Q: How does a binder grip a mostly helical surface where greasy side chains lie among lysines, an arginine and a glutamate? The target is a ribosomal L7Ae/L30e/S12e/Gadd45 family protein from Eubacteriales.

Target: MQKNKLLSMLGIAKRAGALSMGHDAAVNSLFSKKAEAIVLACDVSQRAERDMRILAEKHGSGVCVFRADITMEEIFLACGYKAGILAVCNPEFSKKIISLINE

Starting nanobody: QVQLVESGGGLVQPGGSLRLSCAASRSTLRIEFVGWYRQAPGKERESVASHPLGYSADYADSVKGRFTISRDNAKNTVYLQMNSLKPEDTAVYYCTTLAARGEGLSWGQGTQVTVSS

Co-folded model of the target and the binder:
Amino acid sequence: MQKNKLLSMLGIAKRAGALSMGHDAAVNSLFSKKAEAIVLACDVSQRAERDMRILAEKHGSGVCVFRADITMEEIFLACGYKAGILAVCNPEFSKKIISLINE
Amino acid sequence: QVQLVESGGGLVQPGGSLRLSCAASRSTLRIEFVGWYRQAPGKERESVASHPLGYSADYADSVKGRFTISRDNAKNTVYLQMNSLKPEDTAVYYCTTLAARGEGLSWGQGTQVTVSS
């Protein structure tokens, strides 16, 4: 139920230009201080999750990393681009996405 | 593709109120997202309010409780009610929308809000 609302919100955020999708894009968003939150697909590797959490701790200035119960394929269907790592680059979209993840 | 025209800005004293309007030109696709952004001189543009259709609105912490976003779908118009205005609210305010199946935000030209005694 909340999964569908989360995926729909990700699609809106992507079309609004508020998502950076993929590892390199997310890392760039952290370094440029544009990332407000990092979202990981549930099927991303443990290594990729660990590496992203380390980068966010070192360079993210309070950016939190959330592992959502959504797959990379579901992200592809919602956003039109397949990725396991997303940076949310807008504070209001970030608040809403985090709220949907935590329900 | 959607043309947006903001109005309702002006000069107001601290503690005052203004209502900004954002009229969308007719392309009657459902508006899936409405946002208000502002830019003060010498600063980066910042998000103030957002309302994705089917979700609750969210606000920047600095305006929460003072600003309210609303819509009048019959008039194809979006509003930002701004109460208890402070000098730090002085900025050019822009409305943005995302129509159904649209890519990227449509932006208005902006309307100046000045809060000064």

A: It has to cover nonpolar surface while leaving charged groups with partners or water. All structures and outcomes here are computed, not measured. Numbering is sequential along each chain, not by an antibody scheme, and each mutant is built on and compared with the best design so far, the incumbent.

Q: Is lysine in place of the binder's Ser56 an improvement or a regression?

A: A large predicted regression. This CDR2 serine hydrogen-bonds to target Lys96 through both backbone and side chain. The mutant has no reliable pose, perhaps because it trades that hydroxyl for a positive charge beside another.

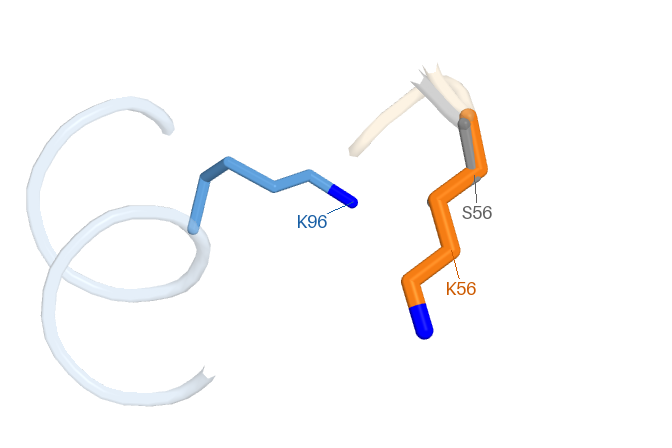
Lysine (orange) in place of Ser56 (gray), overlaid on the earlier pose, with target Lys96 (blue). Only one of the repeated predictions is pictured each time, with dashes for its possible hydrogen bonds; the description keeps to bonds found in a majority of the models.

Q: Are leucine in place of Ala99 and arginine in place of Glu103 favourable or unfavourable together?

A: Very unfavourable, as modelled. In CDR3, Ala99 grazes target Arg15 and Glu103 rests against it. The mutant cannot be placed with confidence, and neither substitution can be blamed alone.

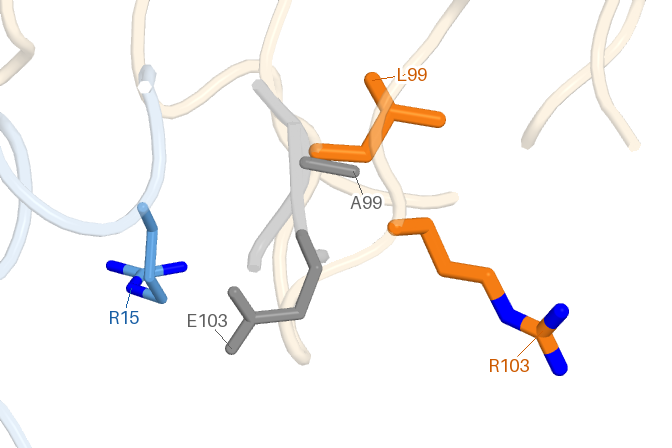
Leucine and arginine in place of Ala99 and Glu103, overlaid near target Arg15.

Q: Is the predicted effect of glutamine in place of Glu103 positive, negative or null?

A: Null, so the incumbent stays. Glutamine lies against target Arg15 as glutamate does, suggesting that the negative charge is dispensable. Binder Tyr37 and Asp58 gain contacts with target Glu92 and Lys95 respectively, without evident benefit.

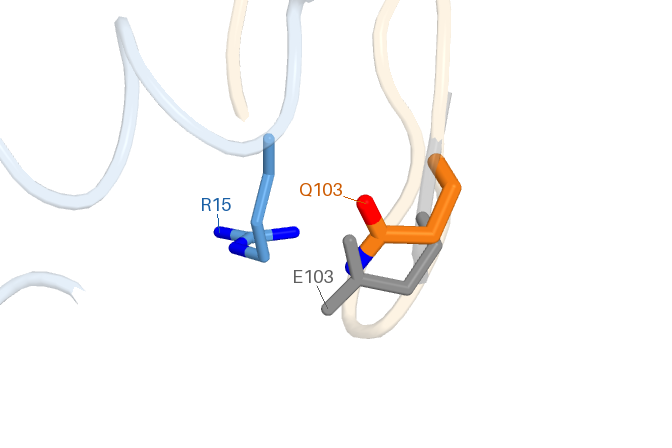
Glutamine in place of Glu103, with target Arg15.

Q: Does arginine in place of Tyr55 improve on the incumbent?

A: No, a steep regression is predicted. This CDR2 tyrosine nestles against target Lys5, Met9, Lys96 and Leu100, and hydrogen-bonds to the backbone of Lys5 and Met9. Arginine yields no dependable pose; its charge probably sits badly between the lysines.

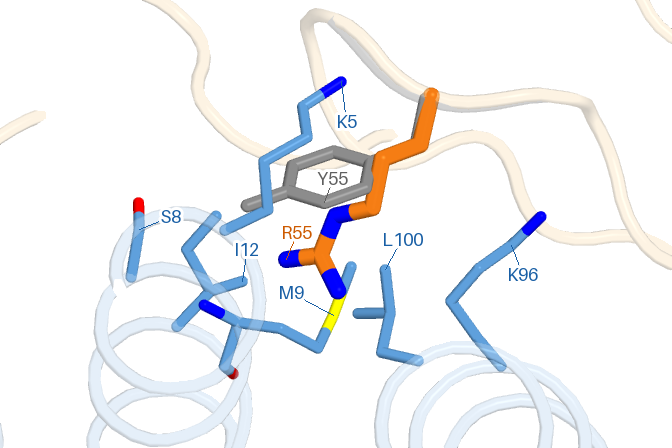
Arginine in place of Tyr55, overlaid among target Lys5, Met9, Lys96 and Leu100.

Q: Is leucine in place of Tyr55 favourable?

A: Strongly unfavourable in the prediction, with no convincing pose. Leucine lacks both the flat ring and the hydroxyl, so hydrophobicity alone seems insufficient here.

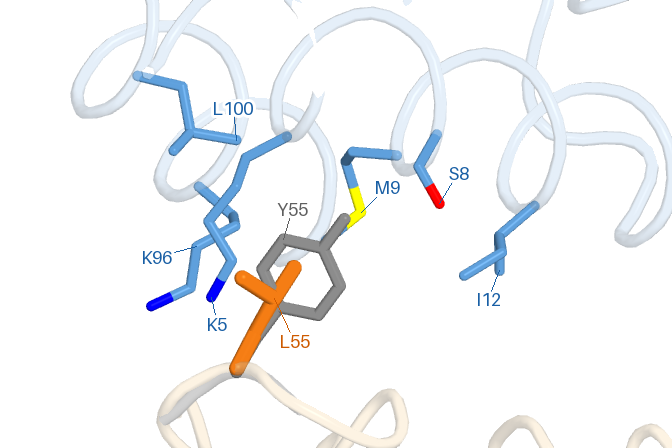
Leucine in place of Tyr55, overlaid among target Lys5, Met9, Lys96 and Leu100.

Q: What is the effect of glutamine in place of both Tyr55 and Leu98, with valine in place of Leu105?

A: Sharply negative for predicted affinity. In CDR3, Leu98 covers target Ile12 and Arg15, and Leu105 meets target Ala16. Losing nonpolar surface there and at Tyr55 may explain why no trustworthy pose emerges, but the contributions cannot be separated.

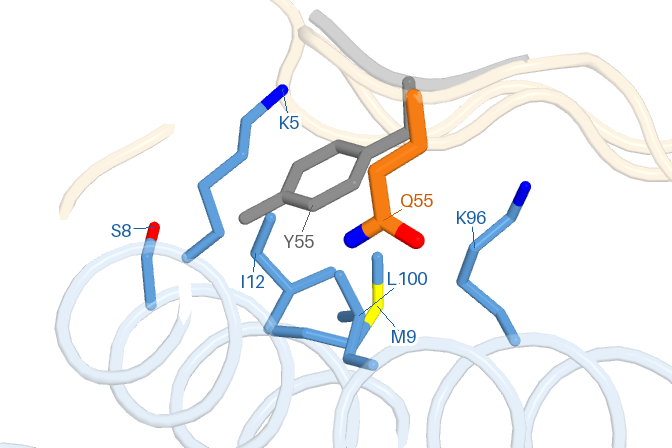
Glutamine in place of Tyr55, overlaid among target Lys5, Met9, Lys96 and Leu100.

Q: Is tyrosine in place of Leu98 an improvement or a regression?

A: A large computed regression, leaving the pose uncertain. The space that leucine occupies against target Ile12 and Arg15 may not accept a longer, rigid ring.

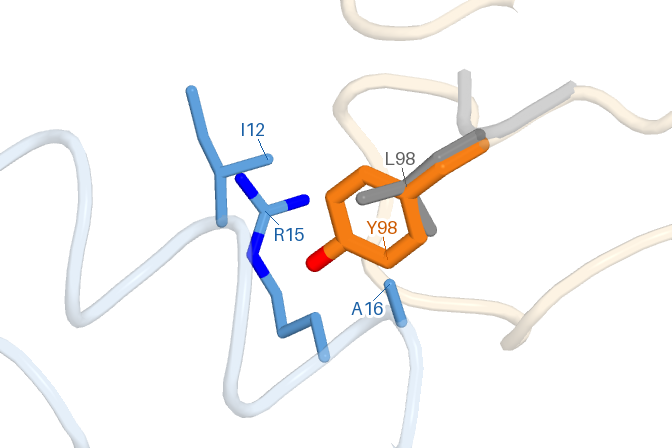
Tyrosine in place of Leu98, overlaid near target Ile12, Arg15 and Ala16.

Q: Are methionine in place of Phe33, valine in place of Tyr55 and glutamate in place of Ala100 favourable?

A: Highly unfavourable, as predicted without any reliable pose. Phe33 in CDR1 leans on target Phe93, while Ala100 in CDR3 only brushes target Arg15. Removing two interface rings is a plausible cause, though no substitution is isolated.

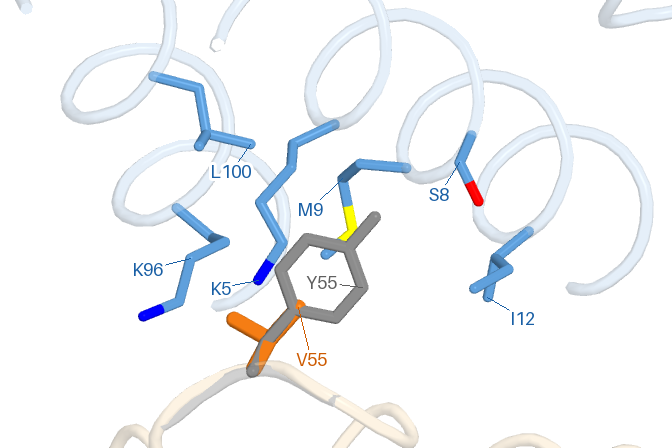
Valine in place of Tyr55, overlaid among target Lys5, Met9, Lys96 and Leu100.

Q: Take tyrosine in place of Phe33, glycine in place of Arg101 and arginine in place of Glu103. Positive, negative or null?

A: Positive for predicted binding, and all three enter the incumbent. Tyr33 keeps the contact with target Phe93 and also reaches Ile12. In CDR3, position 101 skims target Arg15 before and after, position 103 now hardly meets it, and Gly104 loses its backbone hydrogen bond to it. Broader ring packing may outweigh those losses, but the credit belongs to the set.

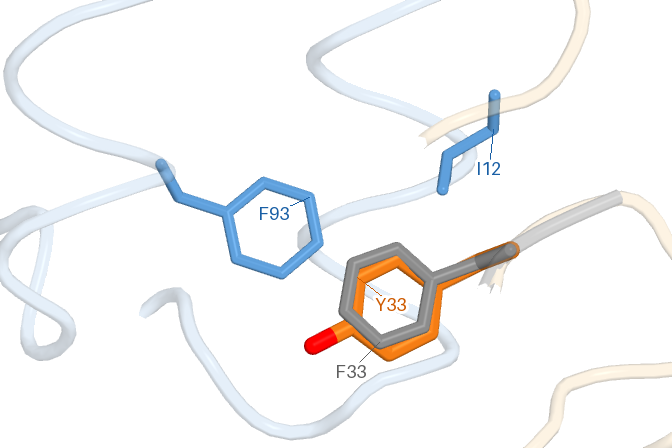
Tyrosine in place of Phe33, with target Ile12 and Phe93.

Q: Is glutamate in place of Gly54 an improvement or a regression?

A: A predicted improvement, and it is carried forward. In the incumbent this CDR2 glycine only grazes target Lys5, and glutamate makes no lasting contact, so contacts do not explain the gain. Longer-range attraction to the lysine-rich surface is one possibility.

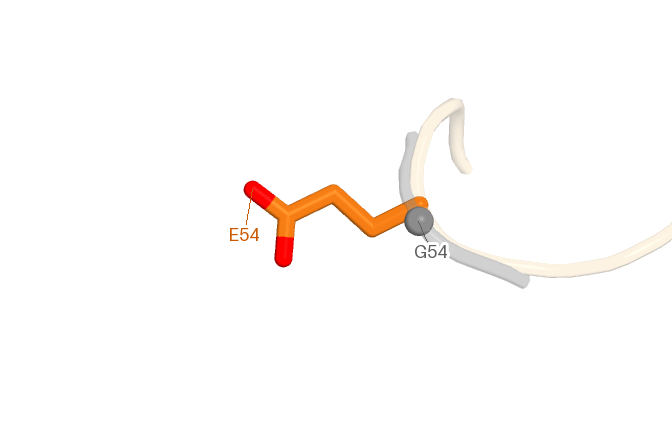
Glutamate in place of Gly54, with no target residue near enough to draw.

Q: Is threonine in place of Tyr33 favourable or unfavourable?

A: Very unfavourable, as modelled. Tyrosine spans target Ile12 and Phe93, whereas threonine meets target Leu77 in a different pose. The ring probably helps set the binder's orientation.

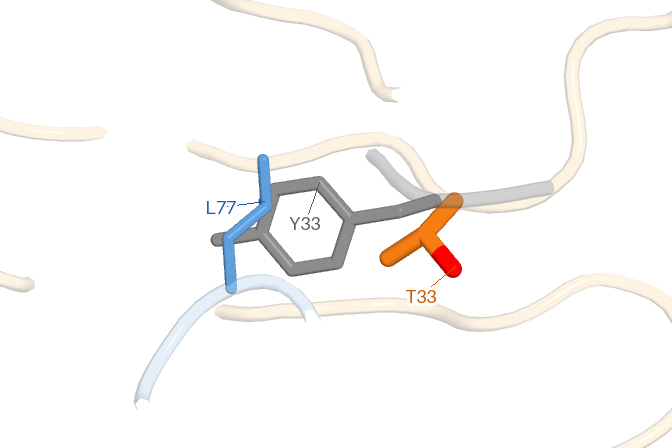
Threonine in place of Tyr33, with the binders superimposed and target Leu77 drawn.

Q: What is the effect of tryptophan in place of both Tyr33 and Gly102, with phenylalanine in place of Tyr55?

A: Strongly negative for computed affinity. Trp33 retains target Phe93 but loses Ile12. Phe55 keeps the ring packing but has no hydroxyl to bond with the backbone of target Lys5. Trp102 in CDR3 loses glycine's backbone hydrogen bond to target Arg15, and contacts around target Asn90 and Glu92 rearrange. Any of these could contribute.

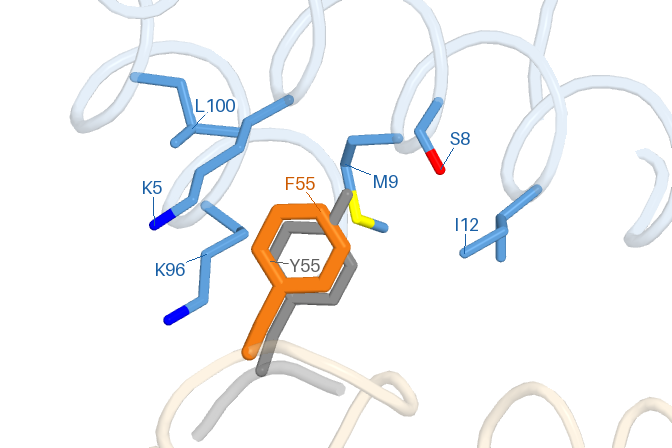
Phenylalanine in place of Tyr55, with target Lys5, Met9, Lys96 and Leu100.

Q: Does asparagine in place of Tyr59 improve on the incumbent?

A: No, it is a predicted regression. Either residue at this CDR2 position hydrogen-bonds through its backbone to target Lys95, so the contacts leave the decline unexplained.

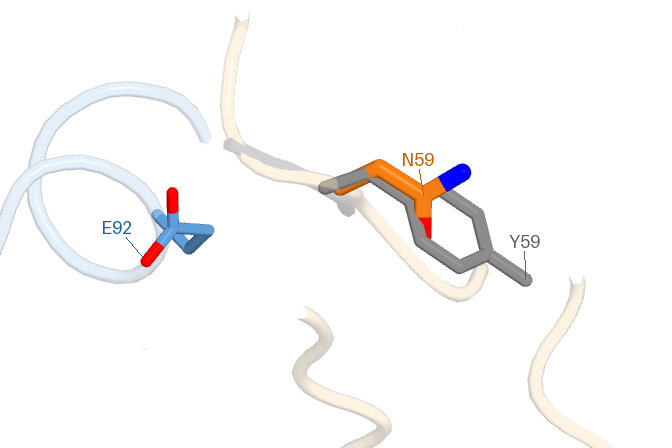
Asparagine in place of Tyr59, with target Glu92.

Q: Are phenylalanine in place of Pro52 and glycine in place of Glu54 favourable or unfavourable?

A: Favourable in the prediction, making this mutant the incumbent. Proline in CDR2 touches only target Met9, while phenylalanine reaches Met9, Ile12, Glu92, Phe93 and Lys96. The restored Gly54 makes a backbone hydrogen bond to target Lys5. Binder Tyr33 gives up target Ile12, which binder Glu32 now meets, and hydrogen-bonds to target Glu92. The new ring plausibly fills space between the helices, although its effect is not isolated.

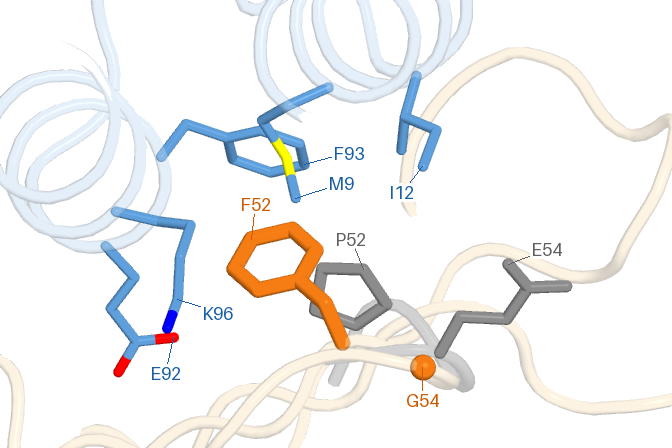
Phenylalanine and glycine in place of Pro52 and Glu54, with target Met9, Ile12, Glu92, Phe93 and Lys96.

Q: Take aspartate in place of Phe52, isoleucine in place of Leu98 and proline in place of Ala99. Positive, negative or null?

A: Heavily negative, as computed, with no credible pose. Aspartate would bring charge into the ring's largely nonpolar seat. The other substitutions might distort CDR3, where Leu98 lies against target Arg15 and Ala16. Their shares are unknown.

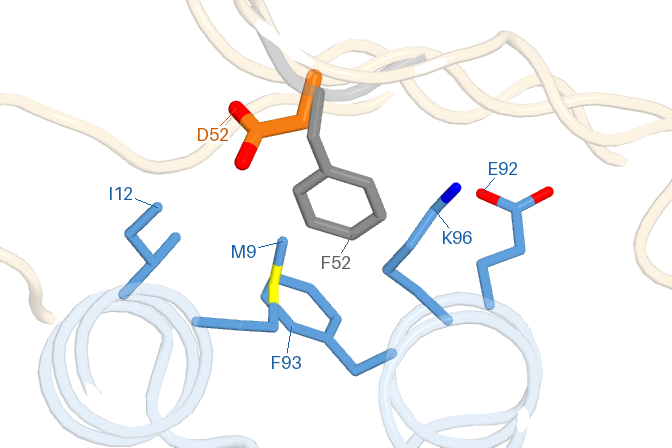
Aspartate in place of Phe52, overlaid among target Met9, Ile12, Glu92, Phe93 and Lys96.

Q: Is aspartate in place of Tyr33 an improvement or a regression?

A: A large predicted regression. Tyrosine bonds to target Glu92 and presses on Phe93. Aspartate gives no dependable pose, probably because it lacks the ring and would repel that glutamate.

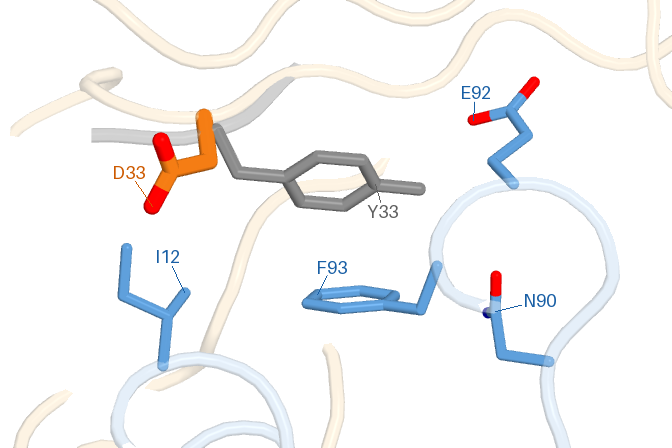
Aspartate in place of Tyr33, overlaid near target Ile12, Asn90, Glu92 and Phe93.

Q: Is valine in place of Tyr55 favourable on its own?

A: Very unfavourable for modelled binding. Valine keeps target Lys96 but loses Lys5, Met9, Leu100 and the hydrogen bond, apparently being too short to reach. Binder Glu32 and Phe52 also let go of target Ile12.

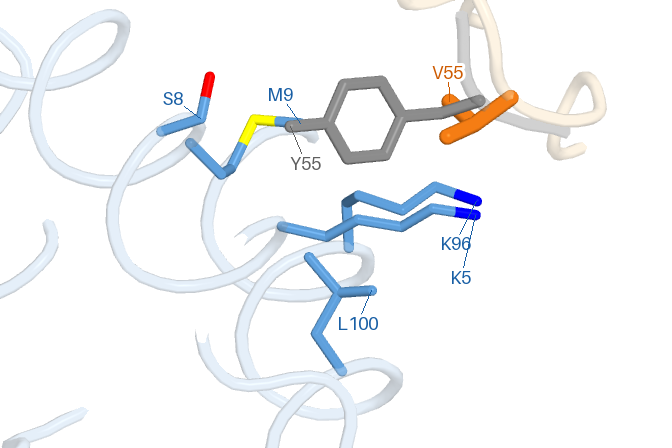
Valine in place of Tyr55, with target Lys5, Met9, Lys96 and Leu100.

Q: Which design comes out best overall?

A: The incumbent carrying Tyr33, Phe52, Gly101 and Arg103, with position 54 back at glycine. It is predicted to bind far better than the start, through a confidently modelled interface.

Its sequence: QVQLVESGGGLVQPGGSLRLSCAASRSTLRIEYVGWYRQAPGKERESVASHFLGYSADYADSVKGRFTISRDNAKNTVYLQMNSLKPEDTAVYYCTTLAAGGRGLSWGQGTQVTVSS

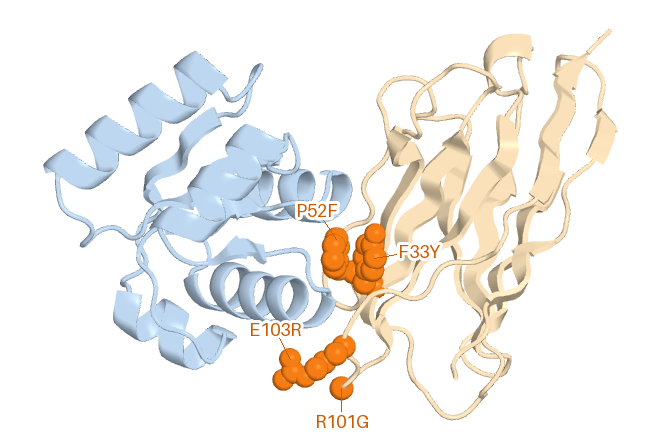
The final complex, with the target pale blue, the binder pale orange and side chains that differ from the start as orange spheres.

Q: What does this target want from a binder?

A: The predictions favour aromatic rings over its nonpolar patch. Binder position 55 prefers tyrosine, which covers target Met9 and Leu100 while bonding to the backbone of Lys5. Tyrosine at 33, against target Phe93 and Glu92, and phenylalanine at 52, between the helices, also appear well suited, though each arrives with other substitutions. Leucine fits position 98, beside target Arg15 and Ala16.

Around those residues, the favoured design pairs binder Glu32 with target Arg15, and binder Ser56 and Asp58 with target Lys96. Binder Gly102 and Gly104 hold Arg15 through their backbones, while framework Tyr37 and Ser47 bond to target Asn90 and Glu92 respectively. Binder position 103 seems tolerant.

The predictions argue against small polar residues at 33, aliphatic residues or arginine at 55, lysine at 56, asparagine at 59 and tyrosine at 98.